Interviewer: How does a nanobody grip a surface where water-loving lysines and arginines mingle with greasy side chains? That is the problem posed by this zinc-finger domain-containing protein from a Gammaproteobacteria bacterium.

Target: MIKRQNLKILKNHETSISCDGDSVSGRHPKIFLTLKDGSAECYYCGKLFVTEDTHEKYLNKARKNFKKNKKNV

Starting nanobody: QVQLVESGGGLVQAGGSLRLSCAASGSISSFNDMGWYRQAPGKQRELVAVILLFGTTEYADSVEGRSTISSDNAKNTVYLQLSSLKPEDTAVYYCNALKYLSILSDDAVDYWGQGTQVTVSS

Predicted complex (target, then binder):
């Protein structure tokens, strides 16, 4: 799977996660993030954390949008 | 401000290949979906290929098997490799990027590049 941005998929039961960056995006102070509606984004490095269910919902939404008419330009 | 800059277009003979690039810059650090559309003279803009936030790709039937969309994880850059080009692939190719207000929201902001001309001669 090719990733366009820094992201991680979490198990559905996870409600929080910590982030201190990585070697590619650089380290930052460790922070703790609470998932909201199955996702969280780190305000230091932009890493996106998404539960399995939220990932599936996003895919379903994106595929519907792809199959419908193009968005207004 | 967000800018999308396409490159890699040009004149190519039928059967040839081109690689289009779209670099995103500006105040947004990431996009959810990025893709390529094209518009031939007198026709509506049509989707060519899209790469989703998690790397899933989708292709229009007209280019499936002859195109590959990919991305550079570090640079907010997407590429479209076109091969086995046909005269009907002649069009202006536009990069599109989309940022949702939240990952599950239907509300999003679309960004478009200026376009790059691809001309396929027989």
């Amino acid at each position: 799977m090719i990733k366009r941005q820094n992201l991680k998929i979490l198990k559905n039961h996870e409600t929080s996660i910590s982030c201190d960056g990585d070697s590619v995006s650089g380290r930052h102070p460790k922070i703790f993030l609470t998932l909201k509606d199955g996702s969280a984004e780190c305000y230091y490095c932009g890493k996106l954390f998404v539960t399995e269910d939220t990932h599936e919902k996003y895919l379903n939404k994106a595929r519907k949008n792809f199959k419908k008419n193009k968005k207004n330009v | 401000q967000v800018q999308l800059v396409e490159s890699g277009g040009g004149l190519v003979q039928a059967g040839g290949s081109l690689r289009l690039s779209c670099a995103a810059s500006g105040s947004i650090s990431s996009f959810n979906d990025m893709g390529w559309y094209r518009q031939a003279p007198g026709k509506q803009r049509e989707l060519v290929a899209v790469i989703l936030l998690f790397g899933t790709t989708e292709y229009a039937d007209s280019v499936e098997g002859r195109s590959t969309i990919s991305s550079d994880n570090a640079k907010n850059t997407v590429y479209l490799q076109l091969s086995s080009l046909k005269p009907e692939d002649t069009a202006v190719y536009y990069c599109n990027a989309l940022k949702y207000l939240s990952i599950l929201s239907d509300d999003a902001v679309d960004y478009w590049g200026q376009g790059t001309q691809v001309t396929v001669s027989s």

Designer: The structures and outcomes here are model predictions, so experiments might show something different. Numbering is sequential along each chain. Every edit is to the binder, made on the baseline, the best design so far.

Interviewer: How does Leu98Lys + Ser102Gly affect recognition? These CDR3 residues only graze target Lys71 and Lys61, respectively.

Designer: Predicted recognition is essentially the same, so the baseline stays. Lys98 finds no lasting partner, and Gly102 still brushes target Lys61. Both positions seem peripheral.

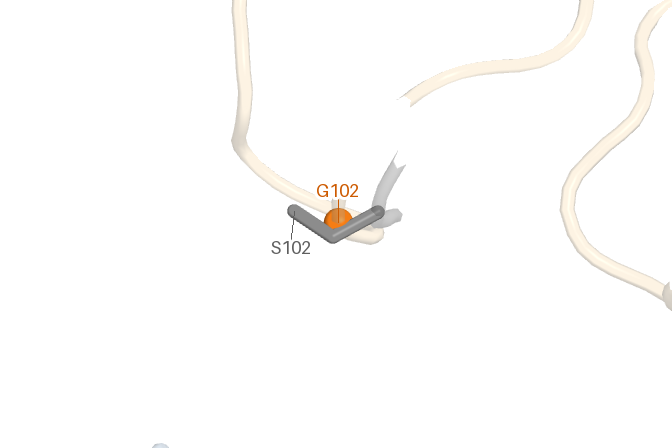
Ser102Gly, with no target residue near enough to draw; close-ups show old side chains in gray, new ones in orange and target residues in blue. Dashes in these pictures mark polar contacts in a single prediction; the text counts only contacts that most of the models share.

Interviewer: Imagine Phe54Ser + Ile103Thr. In CDR2, Phe54 rests against target Leu7, Val50, His55 and Tyr58. Ile103 touches target Tyr58 and has a backbone hydrogen bond with Lys61. How would computed affinity compare?

Designer: Predicted affinity is lower, and no reliable binding arrangement emerges. Both edits shrink a hydrophobic side chain and add a hydroxyl, probably leaving the surface around target Tyr58 poorly covered.

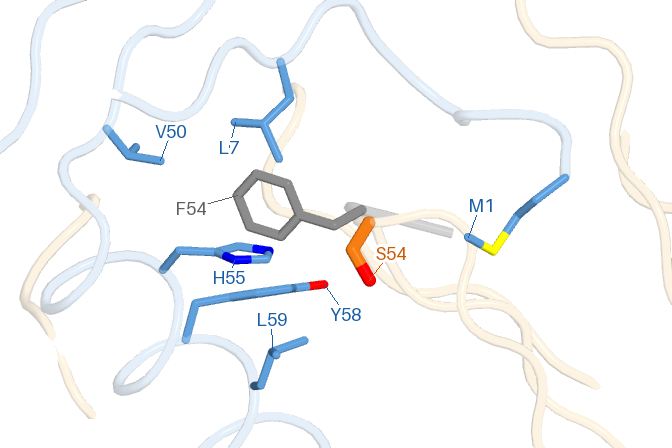
Phe54Ser, with target Leu7, Val50, His55 and Tyr58.

Interviewer: Is Ile51Tyr + Tyr100Val + Leu104Arg expected to be a stronger binder? Ile51 contacts target Arg4, Tyr100 touches target Lys61 and hydrogen-bonds to Asn65, and Leu104 lies against target Thr54, Lys57 and Tyr58.

Designer: No, it is predicted to be weaker, with its placement uncertain. Arg104 would bring positive charge to a lysine-rich helix, a plausible liability, though the other edits could matter as much.

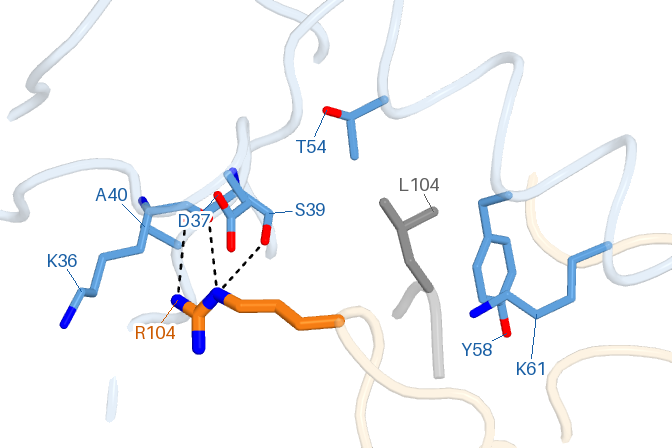
Leu104Arg, with target Thr54, Tyr58 and Lys61.

Interviewer: Is Leu53Phe + Tyr59Trp + Ser105Thr predicted to bind better? Leu53 meets target Gln5, Leu48 and Tyr58, with a backbone hydrogen bond to the last. Tyr59 skims target Phe66, and Ser105 has a backbone hydrogen bond with target Lys61.

Designer: It binds worse in the prediction, and the complex is poorly defined. Every side chain grows, so crowding is possible, but I can't say where.

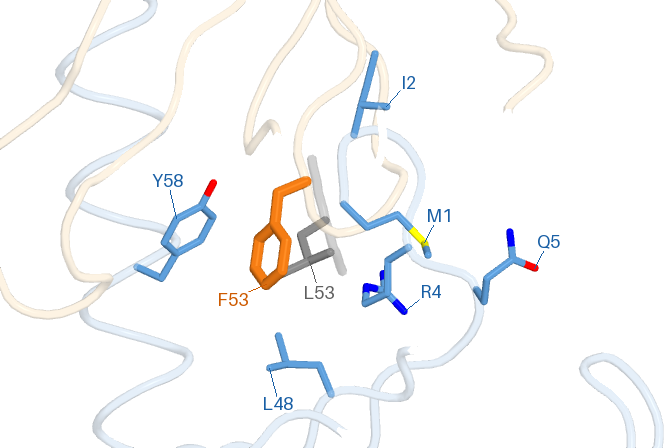
Leu53Phe, with target Gln5, Leu48 and Tyr58.

Interviewer: Does Leu53Asp + Gly55Val + Leu104Phe improve or spoil modelled binding? Both leucines touch target Tyr58, while Gly55 just reaches target Ile2.

Designer: It tends to spoil predicted binding, leaving no trustworthy fit. Burying aspartate beside target Leu48 would probably be costly, since the charge must shed water. Replacing glycine could also strain the CDR2 turn.

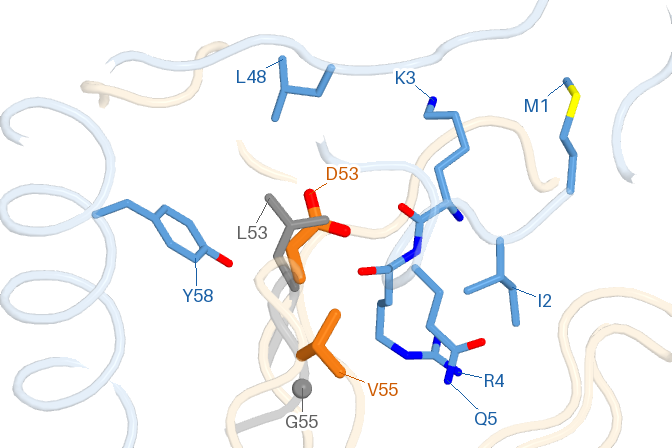
Leu53Asp and Gly55Val, with target Ile2, Gln5, Leu48 and Tyr58.

Interviewer: What do Leu53Phe + Tyr100Phe do to recognition? Leu53 sits by target Leu48 and Tyr58, and Tyr100 hydrogen-bonds to target Asn65.

Designer: Modelled recognition looks about the same, and the baseline stands. The binder shifts: Phe53 meets target Arg4, Leu48 and Tyr58, while Phe100 touches target Tyr58 and Lys61 without that hydrogen bond. Leu98 gains target Asn65 as Leu104 loses target Tyr58, so the changes may cancel. Position 53 can evidently hold a ring in this setting.

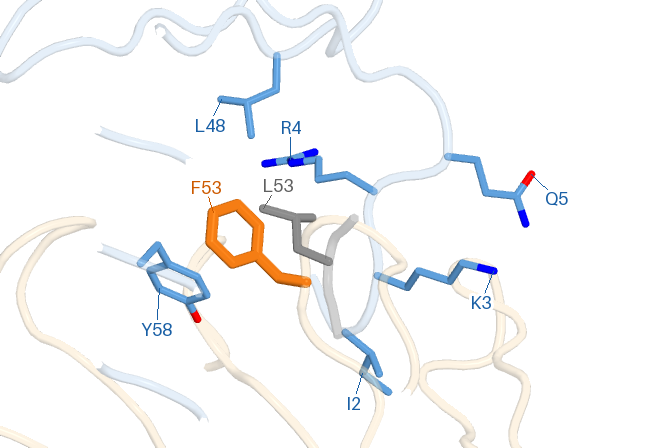
Leu53Phe, with target Arg4, Leu48 and Tyr58.

Interviewer: Picture Ser29Val + Ser30Asn + Met34Val, all in CDR1. Ser29 has no regular partner, Ser30 hydrogen-bonds to target Gln5, and Met34 grazes target Arg4. How does computed affinity compare?

Designer: Predicted affinity is higher, and this becomes the baseline. Val29 brushes target Met1 and Ile2, Asn30 touches target Arg4 with a backbone hydrogen bond, and Val34 rests against target Ile2 and Lys3. Binder Ala24, Leu53 and Phe54 gain target Ile2, Leu7 and Ile9, respectively, though Tyr100 loses its hydrogen bond. Together, the edits seem to seat the target's N-terminal segment better.

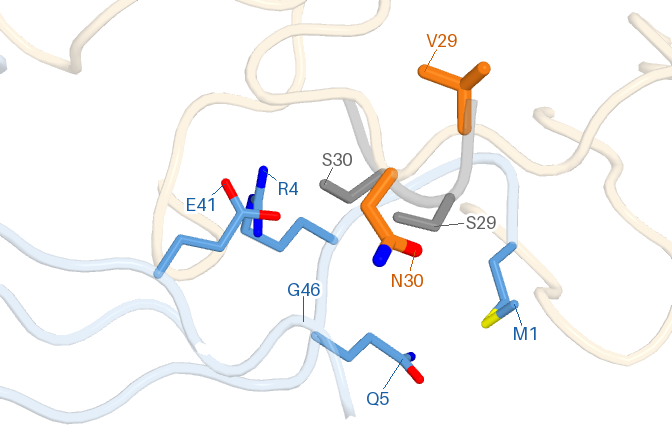
Ser30Asn and Ser29Val, with target Met1, Arg4 and Gln5.

Interviewer: Is Val29Ser + Asn32His + Asp33Tyr expected to be stronger than that? Val29 lightly touches the target's N-terminus, Asn32 has a backbone hydrogen bond with target Lys3, and Asp33 hydrogen-bonds to target Tyr58.

Designer: No, it is predicted to be far weaker, with no dependable docking. Losing the aspartate's hydrogen bond and squeezing rings into CDR1 are both plausible causes.

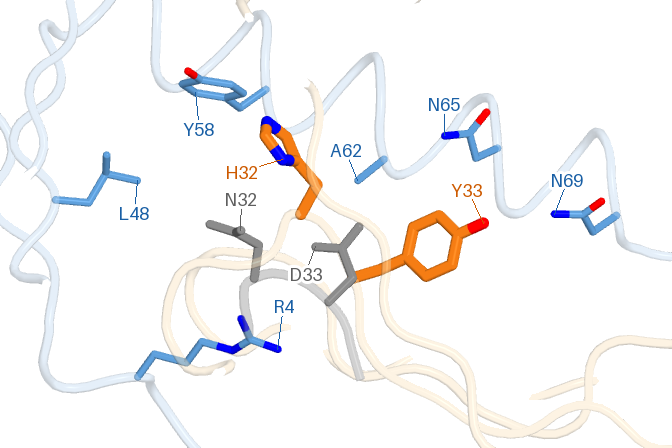
Asp33Tyr and Asn32His, with target Arg4, Leu48 and Tyr58.

Interviewer: Is Asp33Asn + Tyr59Leu predicted to bind better? Asp33 has that bond to target Tyr58, and Tyr59 now has no consistent contact.

Designer: Predicted binding is far worse, and the binder's position is unresolved. Asparagine keeps the size but drops the charge, and a carboxylate generally accepts a tyrosine's hydrogen bond more strongly. I suspect position 33, though neither edit is tested alone.

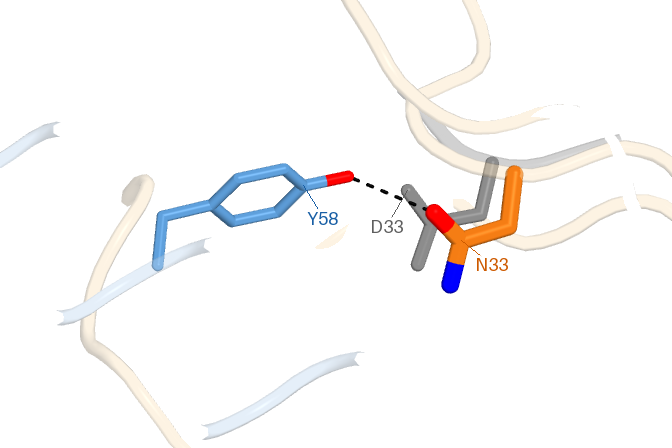
Asp33Asn, with target Tyr58.

Interviewer: Do Leu52Val + Phe54Trp + Leu104Gln help or harm? Leu52 lies against target Tyr58 and Ala62, Phe54 against target Leu7, Ile9, Val50 and His55, and Leu104 against target Thr54, Lys57 and Tyr58.

Designer: They harm predicted binding, and no convincing complex forms. Valine is shorter, tryptophan bulkier and glutamine more polar, so any could disturb the fit along the target's helix.

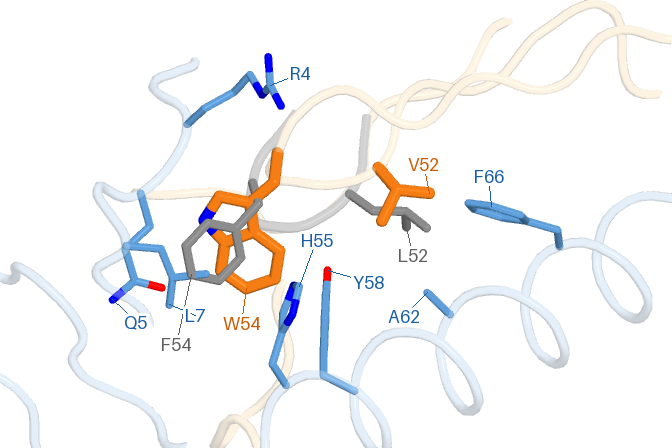
Phe54Trp and Leu52Val, with target Leu7, His55, Tyr58 and Ala62.

Interviewer: How does recognition respond to Val29Met + Ile103Trp? Val29 skims target Met1 and Ile2, and Ile103 nestles against target Val50 and Tyr58.

Designer: Predicted recognition suffers, with no clear binding mode. Both edits stay hydrophobic, so shape is the likelier issue, perhaps an indole too large for isoleucine's space.

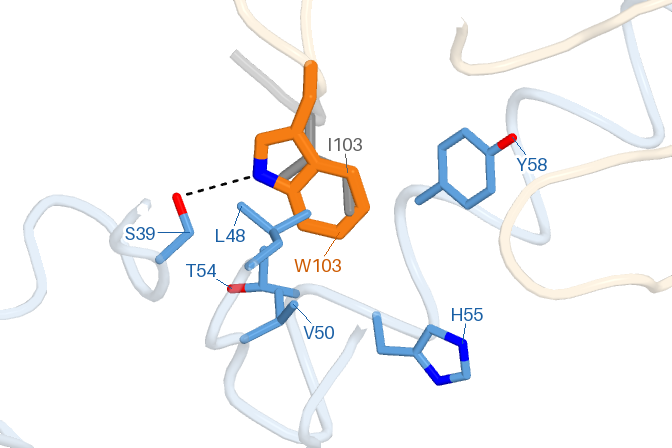
Ile103Trp, with target Leu48, Val50 and Tyr58.

Interviewer: Suppose we take Leu104Tyr + Ser105Arg. Leu104 lines the target's helix, and both residues have backbone hydrogen bonds with target Lys61. Where does modelled affinity land?

Designer: Below the baseline, by prediction, and the geometry is uncertain. Arg105 may repel that lysine. Every replacement of Leu104 so far also belongs to a poorer design, hinting that leucine fits well, although other edits always accompany it.

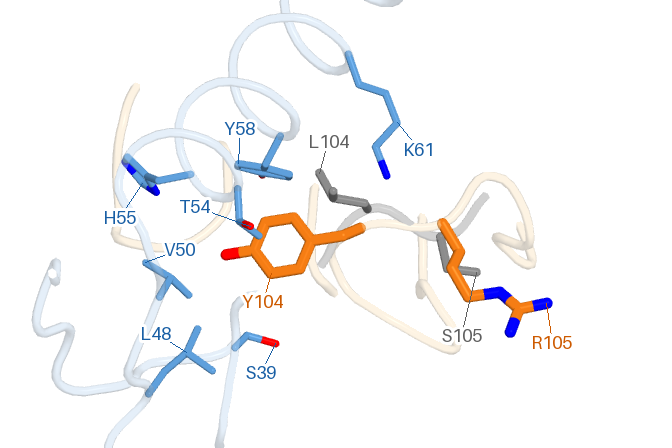
Leu104Tyr and Ser105Arg, with target Thr54, Tyr58 and Lys61.

Interviewer: Is Asn32Asp + Tyr59Arg expected to be a stronger binder? Asn32 has its backbone bond with target Lys3, and Tyr59 lacks a stable partner.

Designer: Yes, far stronger in the prediction, and it becomes the baseline. Asp32 keeps the backbone bond and adds a salt bridge to target Arg4, while Arg59 remains unengaged. Binder Asn30, Glu58 and Ile103 pick up target Met1, Arg63 and Ser39, respectively, as framework Asn73 and Asn76 lose N-terminal contacts. The salt bridge is the likeliest explanation, though Arg59 could contribute indirectly.

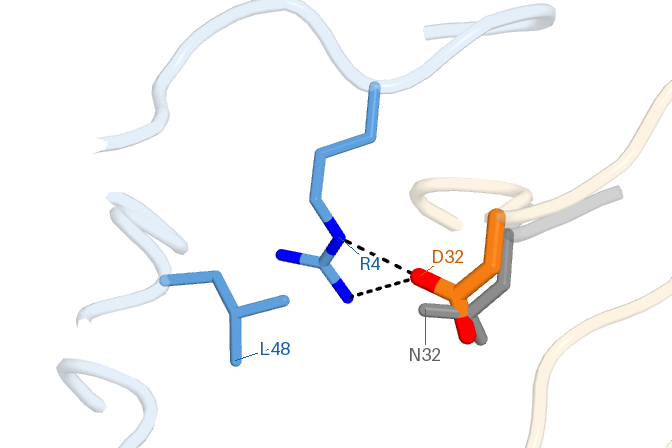
Asn32Asp, with target Arg4 and Leu48.

Interviewer: Does Phe54Gln + Thr57Ile + Val109Ile raise computed binding? Phe54 spans target Leu7, Lys8, Ile9, Val50 and His55, while the other two have no persistent contacts.

Designer: Yes, predicted binding goes up, giving a new baseline. Gln54 retains target Leu7, Ile9 and His55, and neither new isoleucine engages. Val29 gains a backbone-to-backbone hydrogen bond with target Met1. Ile103 trades target Val50 and Thr54 for Leu48, and its backbone bond with target Lys61 passes to Leu104. These contacts don't clearly explain the gain, but position 54 apparently needs no ring.

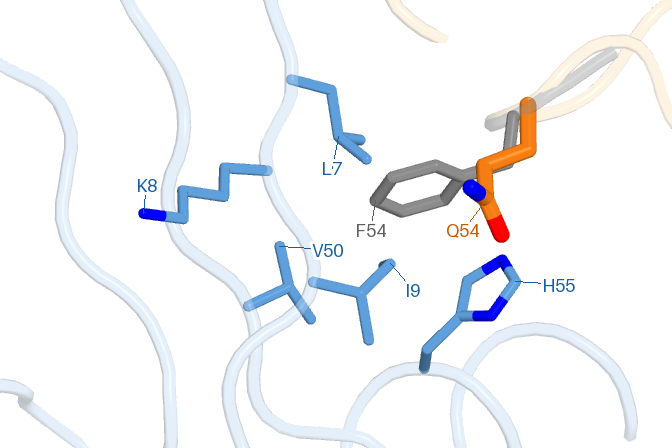
Phe54Gln, with target Leu7, Ile9, Val50 and His55.

Interviewer: Would Asp32Lys + Leu52Asn + Ile103Leu improve or spoil things? Asp32 pairs with target Arg4, Leu52 covers target Tyr58, Ala62 and Phe66, and Ile103 touches target Leu48 and Tyr58.

Designer: They spoil predicted binding badly, and no credible arrangement remains. Lys32 would turn attraction into repulsion, and Asn52 would put an amide on a greasy patch. The subtler Ile103Leu can't be judged separately.

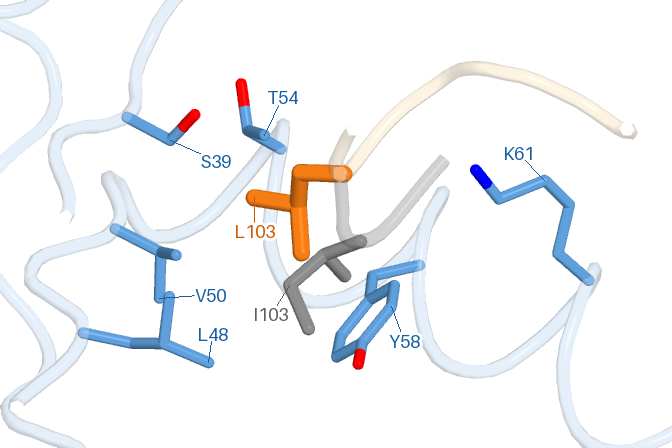
Ile103Leu, with target Leu48, Val50 and Tyr58.

Interviewer: What about recognition with Leu98Ile + Leu101Arg? Neither leucine keeps hold of the target.

Designer: Predicted recognition is essentially unchanged, so the baseline holds. Ile98 grazes target Lys70, Arg101 finds no partner, and Tyr100 loses target Tyr58. Added positive charge seems tolerable away from the contact surface.

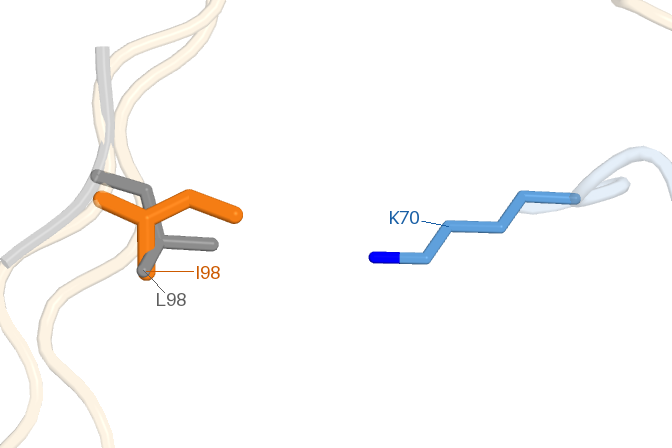
Leu98Ile, with target Lys70.

Interviewer: Which design comes out best overall?

Designer: The one carrying Ser29Val + Ser30Asn + Asn32Asp + Met34Val + Phe54Gln + Thr57Ile + Tyr59Arg + Val109Ile. It is predicted to bind far better than the start, with a confidently modelled interface.

Final nanobody: QVQLVESGGGLVQAGGSLRLSCAASGSIVNFDDVGWYRQAPGKQRELVAVILLQGTIERADSVEGRSTISSDNAKNTVYLQLSSLKPEDTAVYYCNALKYLSILSDDAIDYWGQGTQVTVSS

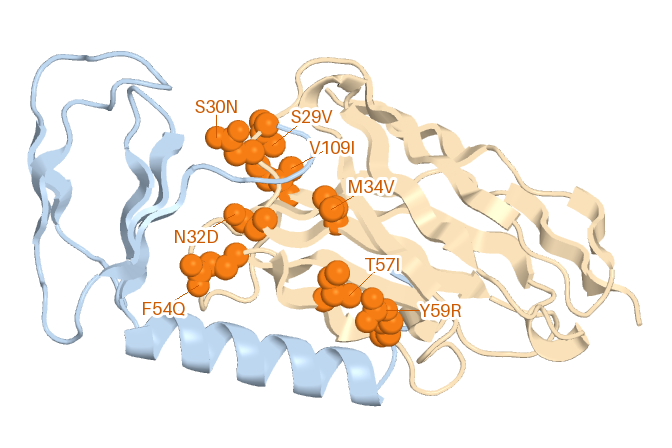
The final complex, with the target pale blue, the binder pale orange and side chains that differ from the start as orange spheres.

Interviewer: So what does this target want from a binder?

Designer: The predictions favor a CDR1 that hydrogen-bonds along the target's N-terminal segment, with valines at 29 and 34 and asparagine at 30. They favor aspartate at 32 for target Arg4, and at 33 for target Tyr58. Binder Glu58 and Asp106 add salt bridges to target Arg63 and Lys61, and Lys99 to target Glu41.

Around target Tyr58, they favor medium-sized hydrophobic side chains: Leu52, Leu53, Ile103 and Leu104. Position 53 can tolerate phenylalanine, glutamine suits 54, and 98, 101 and 102 look permissive.

With edits always grouped, individual preferences remain inferences. Still, the predictions argue against removing the CDR1 acids, aiming positive charge at the target's arginines and lysines, putting polar groups into that hydrophobic cluster, or crowding positions 103 and 104 with rings.